Biochemist: What surface does this nanobody cover on its target, large ribosomal subunit protein bL21 from an unclassified Candidatus Omnitrophota bacterium?

Structural biologist: The modelled site is a face built mostly of beta strands, with both hydrophobic and charged side chains. All the structures and binding outcomes here are computed rather than measured.

Biochemist: The target sequence is: MFAIIQTGGKQYKVKPGDELQIERISHGKSKSLKLDRVLLYSKDGEFQTGSPFLKGAYCEAEVLSQVQGPKVISFKYIRRKKSATKIGHRQKYLKVKIKTIHTS

The starting nanobody is: EVQLLESGGGEVQPGGSLRLSCAASGFTDGFSLDSWYRQAPGKQREWVSVIDKGGNTGYAESVKGRFTISRDNAKNTLYLQMSSLRAEDTAVYYCAKFVFRGDDANLYWGQGTLVTVKP

In silico complex, binder last:
Amino acid sequence: MFAIIQTGGKQYKVKPGDELQIERISHGKSKSLKLDRVLLYSKDGEFQTGSPFLKGAYCEAEVLSQVQGPKVISFKYIRRKKSATKIGHRQKYLKVKIKTIHTS
Amino acid sequence: EVQLLESGGGEVQPGGSLRLSCAASGFTDGFSLDSWYRQAPGKQREWVSVIDKGGNTGYAESVKGRFTISRDNAKNTLYLQMSSLRAEDTAVYYCAKFVFRGDDANLYWGQGTLVTVKP
Repeated sequence: MFAIIQTGGKQYKVKPGDELQIERISHGKSKSLKLDRVLLYSKDGEFQTGSPFLKGAYCEAEVLSQVQGPKVISFKYIRRKKSATKIGHRQKYLKVKIKTIHTS
Repeated sequence: EVQLLESGGGEVQPGGSLRLSCAASGFTDGFSLDSWYRQAPGKQREWVSVIDKGGNTGYAESVKGRFTISRDNAKNTLYLQMSSLRAEDTAVYYCAKFVFRGDDANLYWGQGTLVTVKP
């Protein structure tokens, strides 16, 4: 049994008990996340898929921590001046544990 | 270098049939799902069908009983047999492959093949 979810522009294969890092999303003061962009659910060799997302499906996850990714240096090329500019930043992620996957 | 190449699209009258093919190359063994999606003009891309390595299949409700997904493992080719076509089936059809590595799912797309069902 597993689901494929989409969050932060990426897709993840998830099952209950999995720990994964996802791009940071707002979760208020709650340690619980509802990941409702479920592309596909598979159980016992059967599939349910959405168009694009399964209606009524969601994945419940627990936020374990917030982490920073490595520093990413981007170059901005300014064509008229033929110069490059370094722009550095750190992407923030959430470490989550998948608790349950709900379908209806 | 991985590639997915669709073919078999074209114009068809309502009630007609087409068979789409998707040739895959450059993929290594591993857990994967092969699928068909479609995108009508002005609409979001939507899932049509899926098949896994064990031959288990799934279909969107709008195409159940009319479309059949299959795969020829010897030719690394995915098929979609479409029958009883309707005007609402007009779309660009894409094959797609989910390749799993740990908790990541890498999604690869073909370039698409156009199916037009004349009203």

Numbering runs sequentially along each chain, with no antibody scheme. How does the binder substitution pair N56→Y/T57→M compare with the start?

Structural biologist: It probably underperforms. Two small polar residues in CDR2 become larger and more hydrophobic. Neither version can be placed reliably on the target, so contacts cannot explain the difference. The start remains our working design.

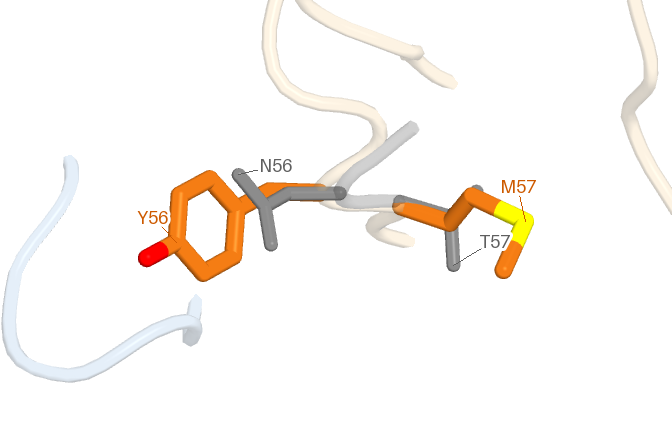
N56→Y/T57→M, with the old binder laid onto the new pose: old side chains are gray, new ones orange, and target residues, blue in other close-ups, are too distant to draw. Throughout, dashed lines are the polar contacts of just the one model drawn; a bond that most other predictions lack is treated as absent in the text.

Biochemist: Is D104→R, in CDR3, better, worse or the same for binding?

Structural biologist: Better, by prediction, and the binder now has a credible pose. R104 lies against target K10 and Y12 and hydrogen bonds to the backbone of target Q11. Its positive charge sits close to that of K10, so I infer that the long side chain's packing and hydrogen bonding outweigh the repulsion. This becomes the working design.

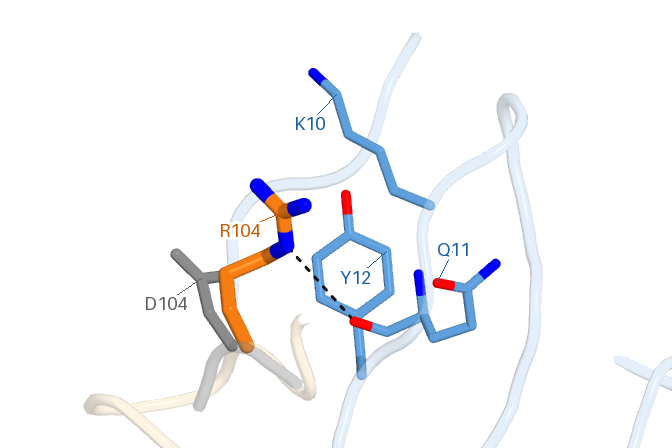
D104→R beside target K10, Q11 and Y12.

Biochemist: Would you expect T57→I/A105→N to loosen the binder's hold?

Structural biologist: Yes, it is predicted to loosen, so neither is kept. Position 57 only grazes target F47 either way. In CDR3, A105 nestles against target I4, Q11 and Y12 and pairs its backbone with Q11, whereas N105 merely brushes Q11 and K13. Binder F31 gains packing, but binder D103 loses its backbone bond to target K13 and its contact with L20. The larger, polar asparagine may displace the loop, though its effect isn't isolated.

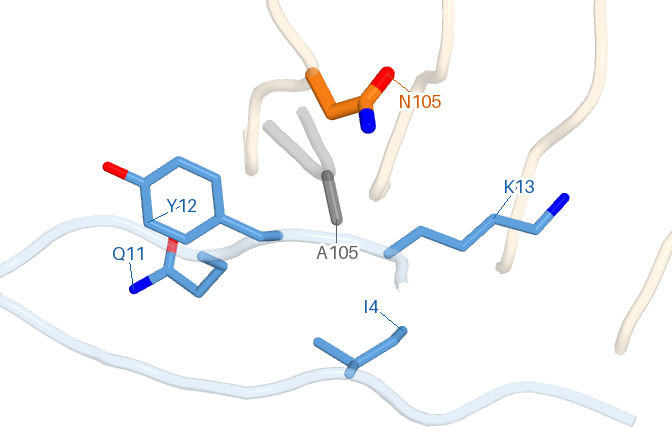
A105→N with target I4, Q11, Y12 and K13.

Biochemist: Which better describes F98→Y/A105→L, a stronger binder or a weaker one?

Structural biologist: A weaker one in the predictions. In the working design, which stays, F98 of CDR3 rests on the hydrophobic target residues I4 and L39. With a hydroxyl added there and more bulk at 105, no dependable pose emerges. Either substitution could be responsible.

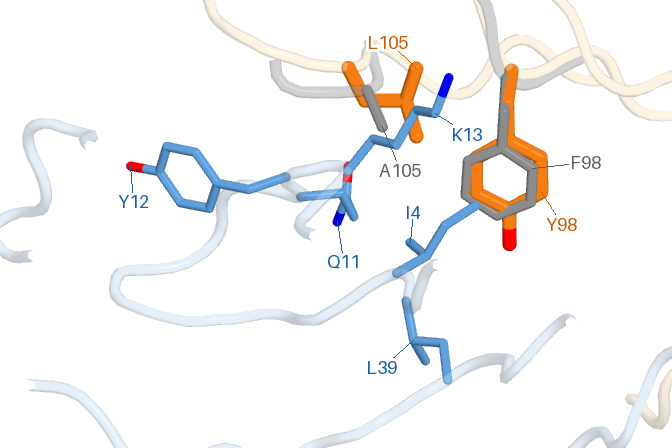
F98→Y/A105→L with target I4, Q11, Y12, K13 and L39.

Biochemist: True or false: with D52→Y/N56→M, the nanobody no longer binds as well.

Structural biologist: True, predicted binding is far worse, and the candidate is dropped. Both original CDR2 residues lean on target F47, and N56 also meets G45 in a target loop. The candidate has no reliable placement. Bulkier side chains may not fit around that ring, but I can't separate their effects.

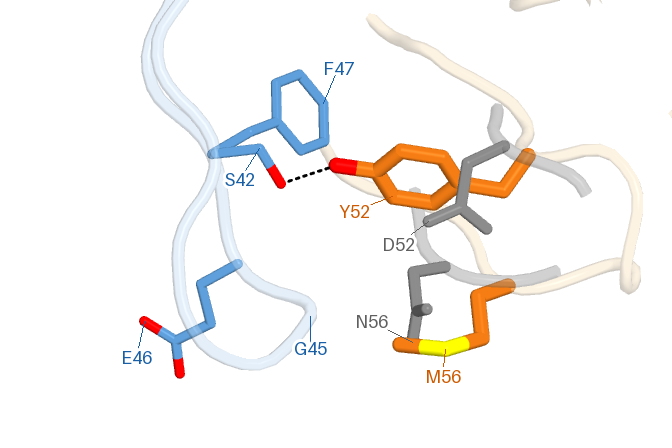
D52→Y/N56→M near target S42, G45, E46 and F47.

Biochemist: With A105→L alone, would the binder hold on more firmly?

Structural biologist: No, far less firmly according to the model, and its pose becomes uncertain. This isolates position 105. Alanine's methyl group fits against target I4, Q11 and Y12 while the two backbones hydrogen bond. Leucine probably needs too much room to allow that close approach, so alanine stays.

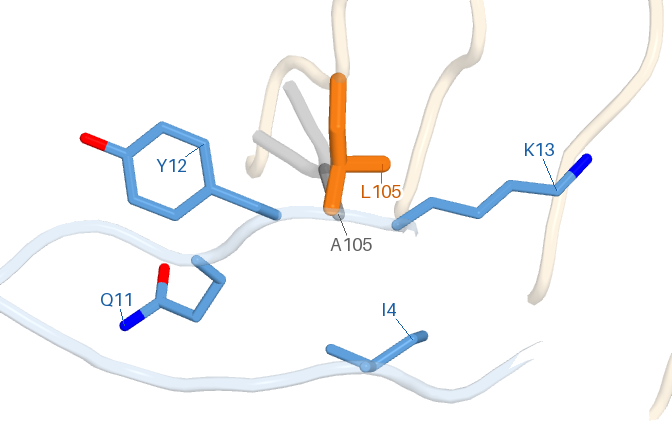
A105→L with target I4, Q11, Y12 and K13.

Biochemist: How does F31→D/D103→Y compare with the working design?

Structural biologist: It is predicted to outperform it by a wide margin. In CDR1, F31 hardly reaches target K13, while D31 forms a salt bridge with it. In CDR3, Y103 keeps the backbone bond to K13 and extends its packing from target L20 to D18 and E19. Acidic charge thus appears beside a lysine and disappears near two acidic residues. Both changes plausibly help, though neither is assessed alone, and both carry forward.

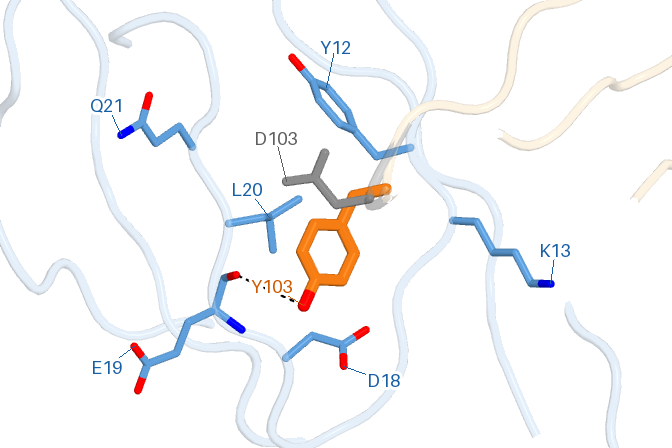
D103→Y among target residues including K13, D18, E19 and L20.

Biochemist: Is N56→Y/R104→P better, worse or the same?

Structural biologist: Worse, as computed, so the working design stands. Y56 meets target G45 and F47, as asparagine does. P104 still touches target K10 and Y12, but proline has no hydrogen to donate, and the bond to the Q11 backbone disappears. Binder L33 also slips off target L40 and F47. Removing the repulsion with K10 apparently doesn't cover the pair's losses.

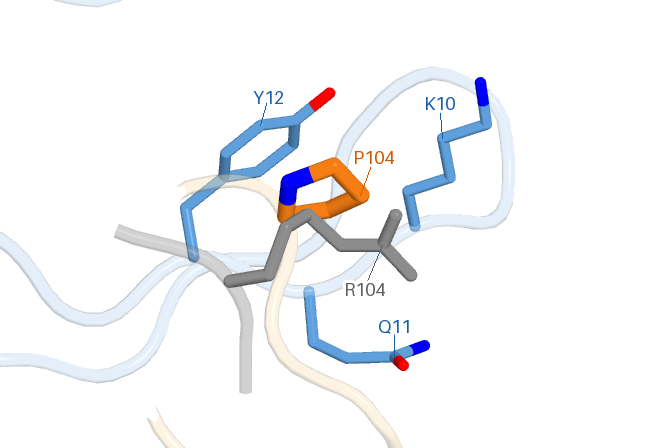
R104→P beside target K10, Q11 and Y12.

Biochemist: Would you expect Y103→R/R104→K to loosen the hold?

Structural biologist: Yes, the modelled hold loosens, and we keep neither. R103 gains a salt bridge with target D18, but approaches the like charge of target K15 and gives up packing on E19. K104 retains target Y12 while losing the K10 contact and the bond to Q11. Even a swap that conserves charge can shed interactions.

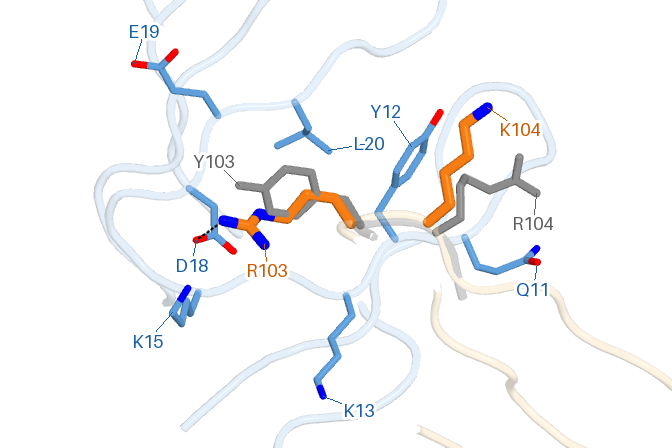
Y103→R/R104→K with target Q11, Y12, K13, K15, D18, E19 and L20.

Biochemist: Is L33→I/D52→Y a stronger binder or a weaker one?

Structural biologist: A far weaker one by prediction, and it is set aside. L33 in CDR1 sits on a hydrophobic cluster of target F2, L40 and F47, and binder D52 also touches F47. The candidate has no trustworthy pose. D52→Y has now appeared in two badly performing pairs, which makes it suspect, but isoleucine's branching near the backbone could also spoil the fit.

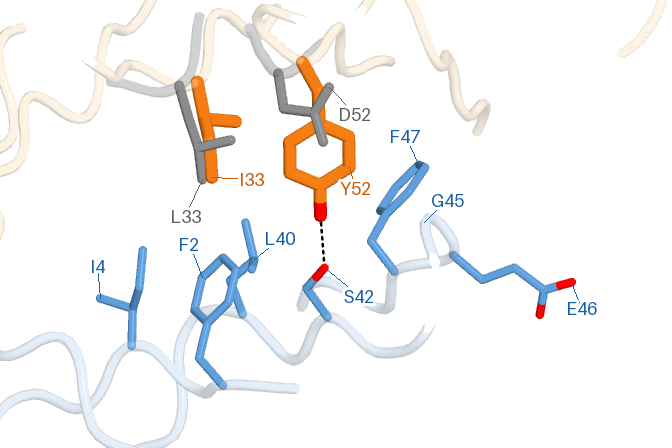
L33→I/D52→Y among target residues including F2, L40 and F47.

Biochemist: True or false: with L33→M/Y103→P, the nanobody no longer binds as well.

Structural biologist: True, it is expected to bind less well, so the working design is unchanged. Flexible M33 only skims the cluster that leucine presses against, and binder F98 loses target L39. P103 keeps the backbone bond with target K13 and the contact with L20, but not those with D18 and E19. New framework contacts with target S51 and P52 apparently don't compensate.

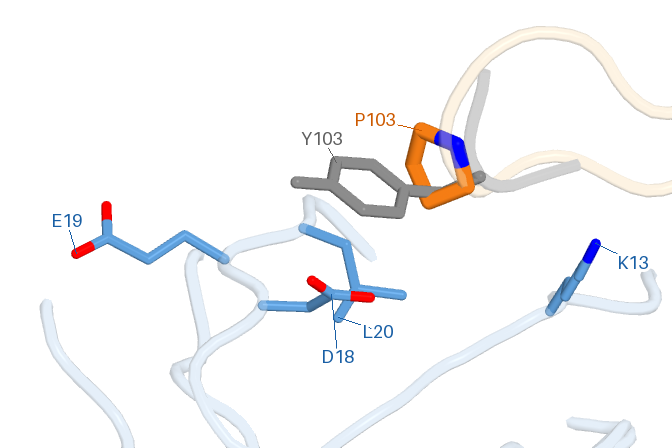
Y103→P with target K13, D18, E19 and L20.

Biochemist: With V50→A/F100→D, would the binder hold on more firmly?

Structural biologist: No, the predicted hold is far weaker, and neither is adopted. V50 in CDR2 contacts target F47, and F100 in CDR3 lies against target I4 and K13. The candidate cannot be positioned with confidence. Trimming one hydrophobic side chain and replacing another with a charge probably removes important packing, though their shares are unknown.

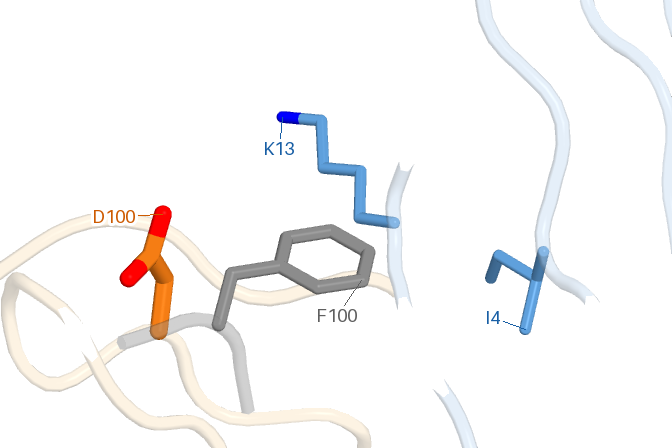
F100→D, with the variant laid onto the earlier design's pose, beside target I4 and K13.

Biochemist: How does T57→Q/F98→Y compare with the working design?

Structural biologist: It probably outperforms it, and both substitutions carry forward. The contacts don't explain why. Q57, like threonine, only grazes target G45 and F47, while Y98 keeps target I4 but loses L39. Tyrosine can evidently be accommodated here, which points to leucine as the likelier problem in F98→Y/A105→L.

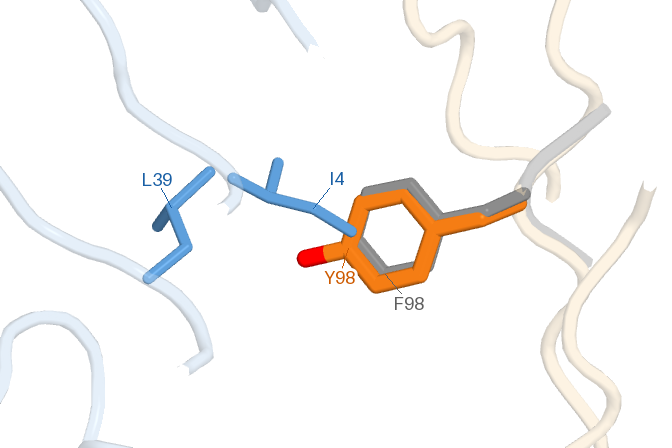
F98→Y beside target I4 and L39.

Biochemist: Is Y103→R on its own better, worse or the same?

Structural biologist: Worse, in the predictions. Arginine preserves the backbone bond with target K13 and again forms a salt bridge with target D18. However, it loses tyrosine's packing on target E19 and a hydrogen bond to that residue's backbone, and it sits near the target's positive K15. The salt bridge seems not to repay those costs, so Y103 stays.

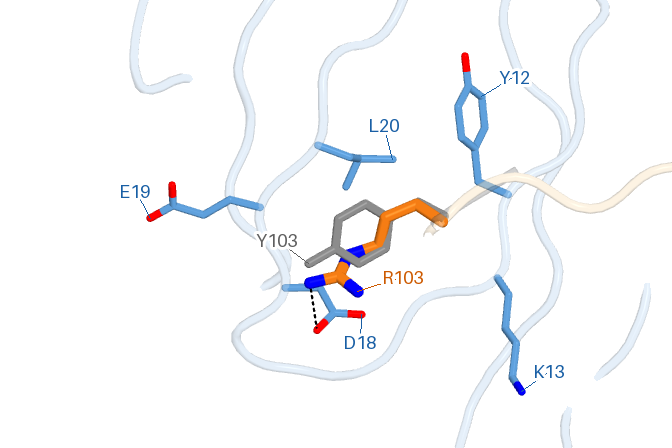
Y103→R with target Y12, K13, D18, E19 and L20.

Biochemist: Would you expect Y103→P alone to loosen the hold?

Structural biologist: Yes, the computed hold loosens, and tyrosine is retained. Proline keeps the backbone bond with target K13 and touches L20, but loses the packing on D18 and E19 and the hydrogen bond to E19. Aspartate, arginine and proline all make the K13 bond, so tyrosine's advantage probably lies in its broader coverage of the neighbouring strand.

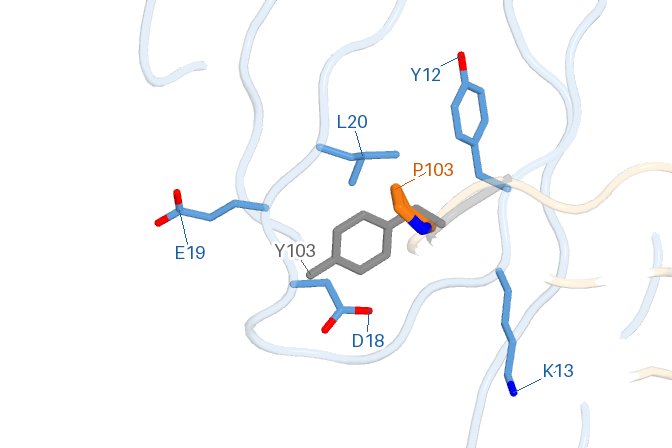
Y103→P with target Y12, K13, D18, E19 and L20.

Biochemist: Which better describes Y98→W, a stronger binder or a weaker one?

Structural biologist: A stronger one, as modelled, and it becomes the working design. Where tyrosine packs against target I4 alone, tryptophan reaches I4, Q11 and L39. Its larger double ring probably fills this partly hydrophobic patch better than either single ring does.

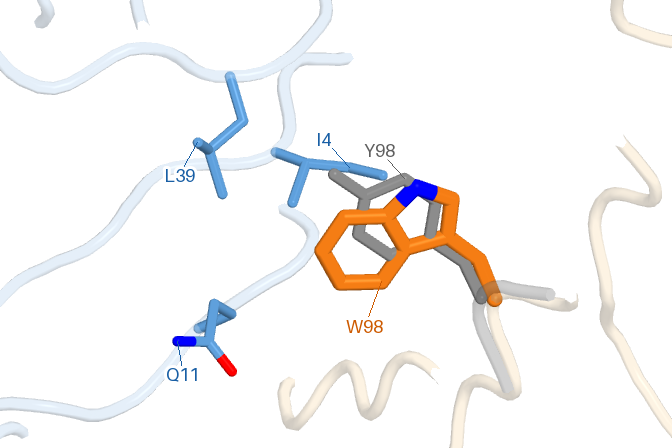
Y98→W beside target I4, Q11 and L39.

Biochemist: Which design ranks best overall?

Structural biologist: The one carrying F31→D/T57→Q/F98→W/D103→Y/D104→R. It is predicted to bind far better than the start, with a confidently modelled interface.

Its sequence is: EVQLLESGGGEVQPGGSLRLSCAASGFTDGDSLDSWYRQAPGKQREWVSVIDKGGNQGYAESVKGRFTISRDNAKNTLYLQMSSLRAEDTAVYYCAKWVFRGYRANLYWGQGTLVTVKP

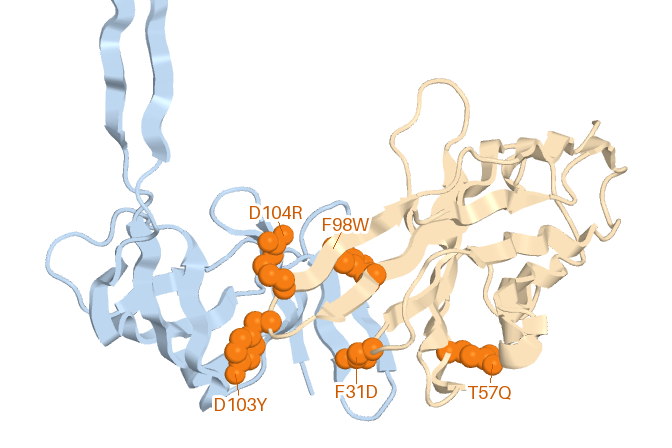
The whole final complex, with the target pale blue, the binder pale orange and side chains that differ from the start as orange spheres.

Biochemist: So what does this target want from a binder?

Structural biologist: The predictions favor a CDR3 lying along the target strand from K10 to K13, with backbone hydrogen bonds from binder positions 103 and 105. They prefer a small alanine at 105, a long hydrogen-bonding arginine at 104, and a tyrosine at 103 that spreads over target D18 to L20. The binder's aromatic W98 and F100 cover target I4, and its acidic D31 pairs with target K13. Binder L33, V50, D52 and N56 gather around target F47, while framework W47 rests on target T49.

They disfavor extra bulk at 105 and arginine or proline at 103. Less certainly, because these come only in pairs, they disfavor enlarging 52 and 56, replacing L33, trimming V50, charging position 100, and trading R104 for lysine or proline. Overall, they appear to reward close packing and intact backbone pairing more consistently than charge matching alone.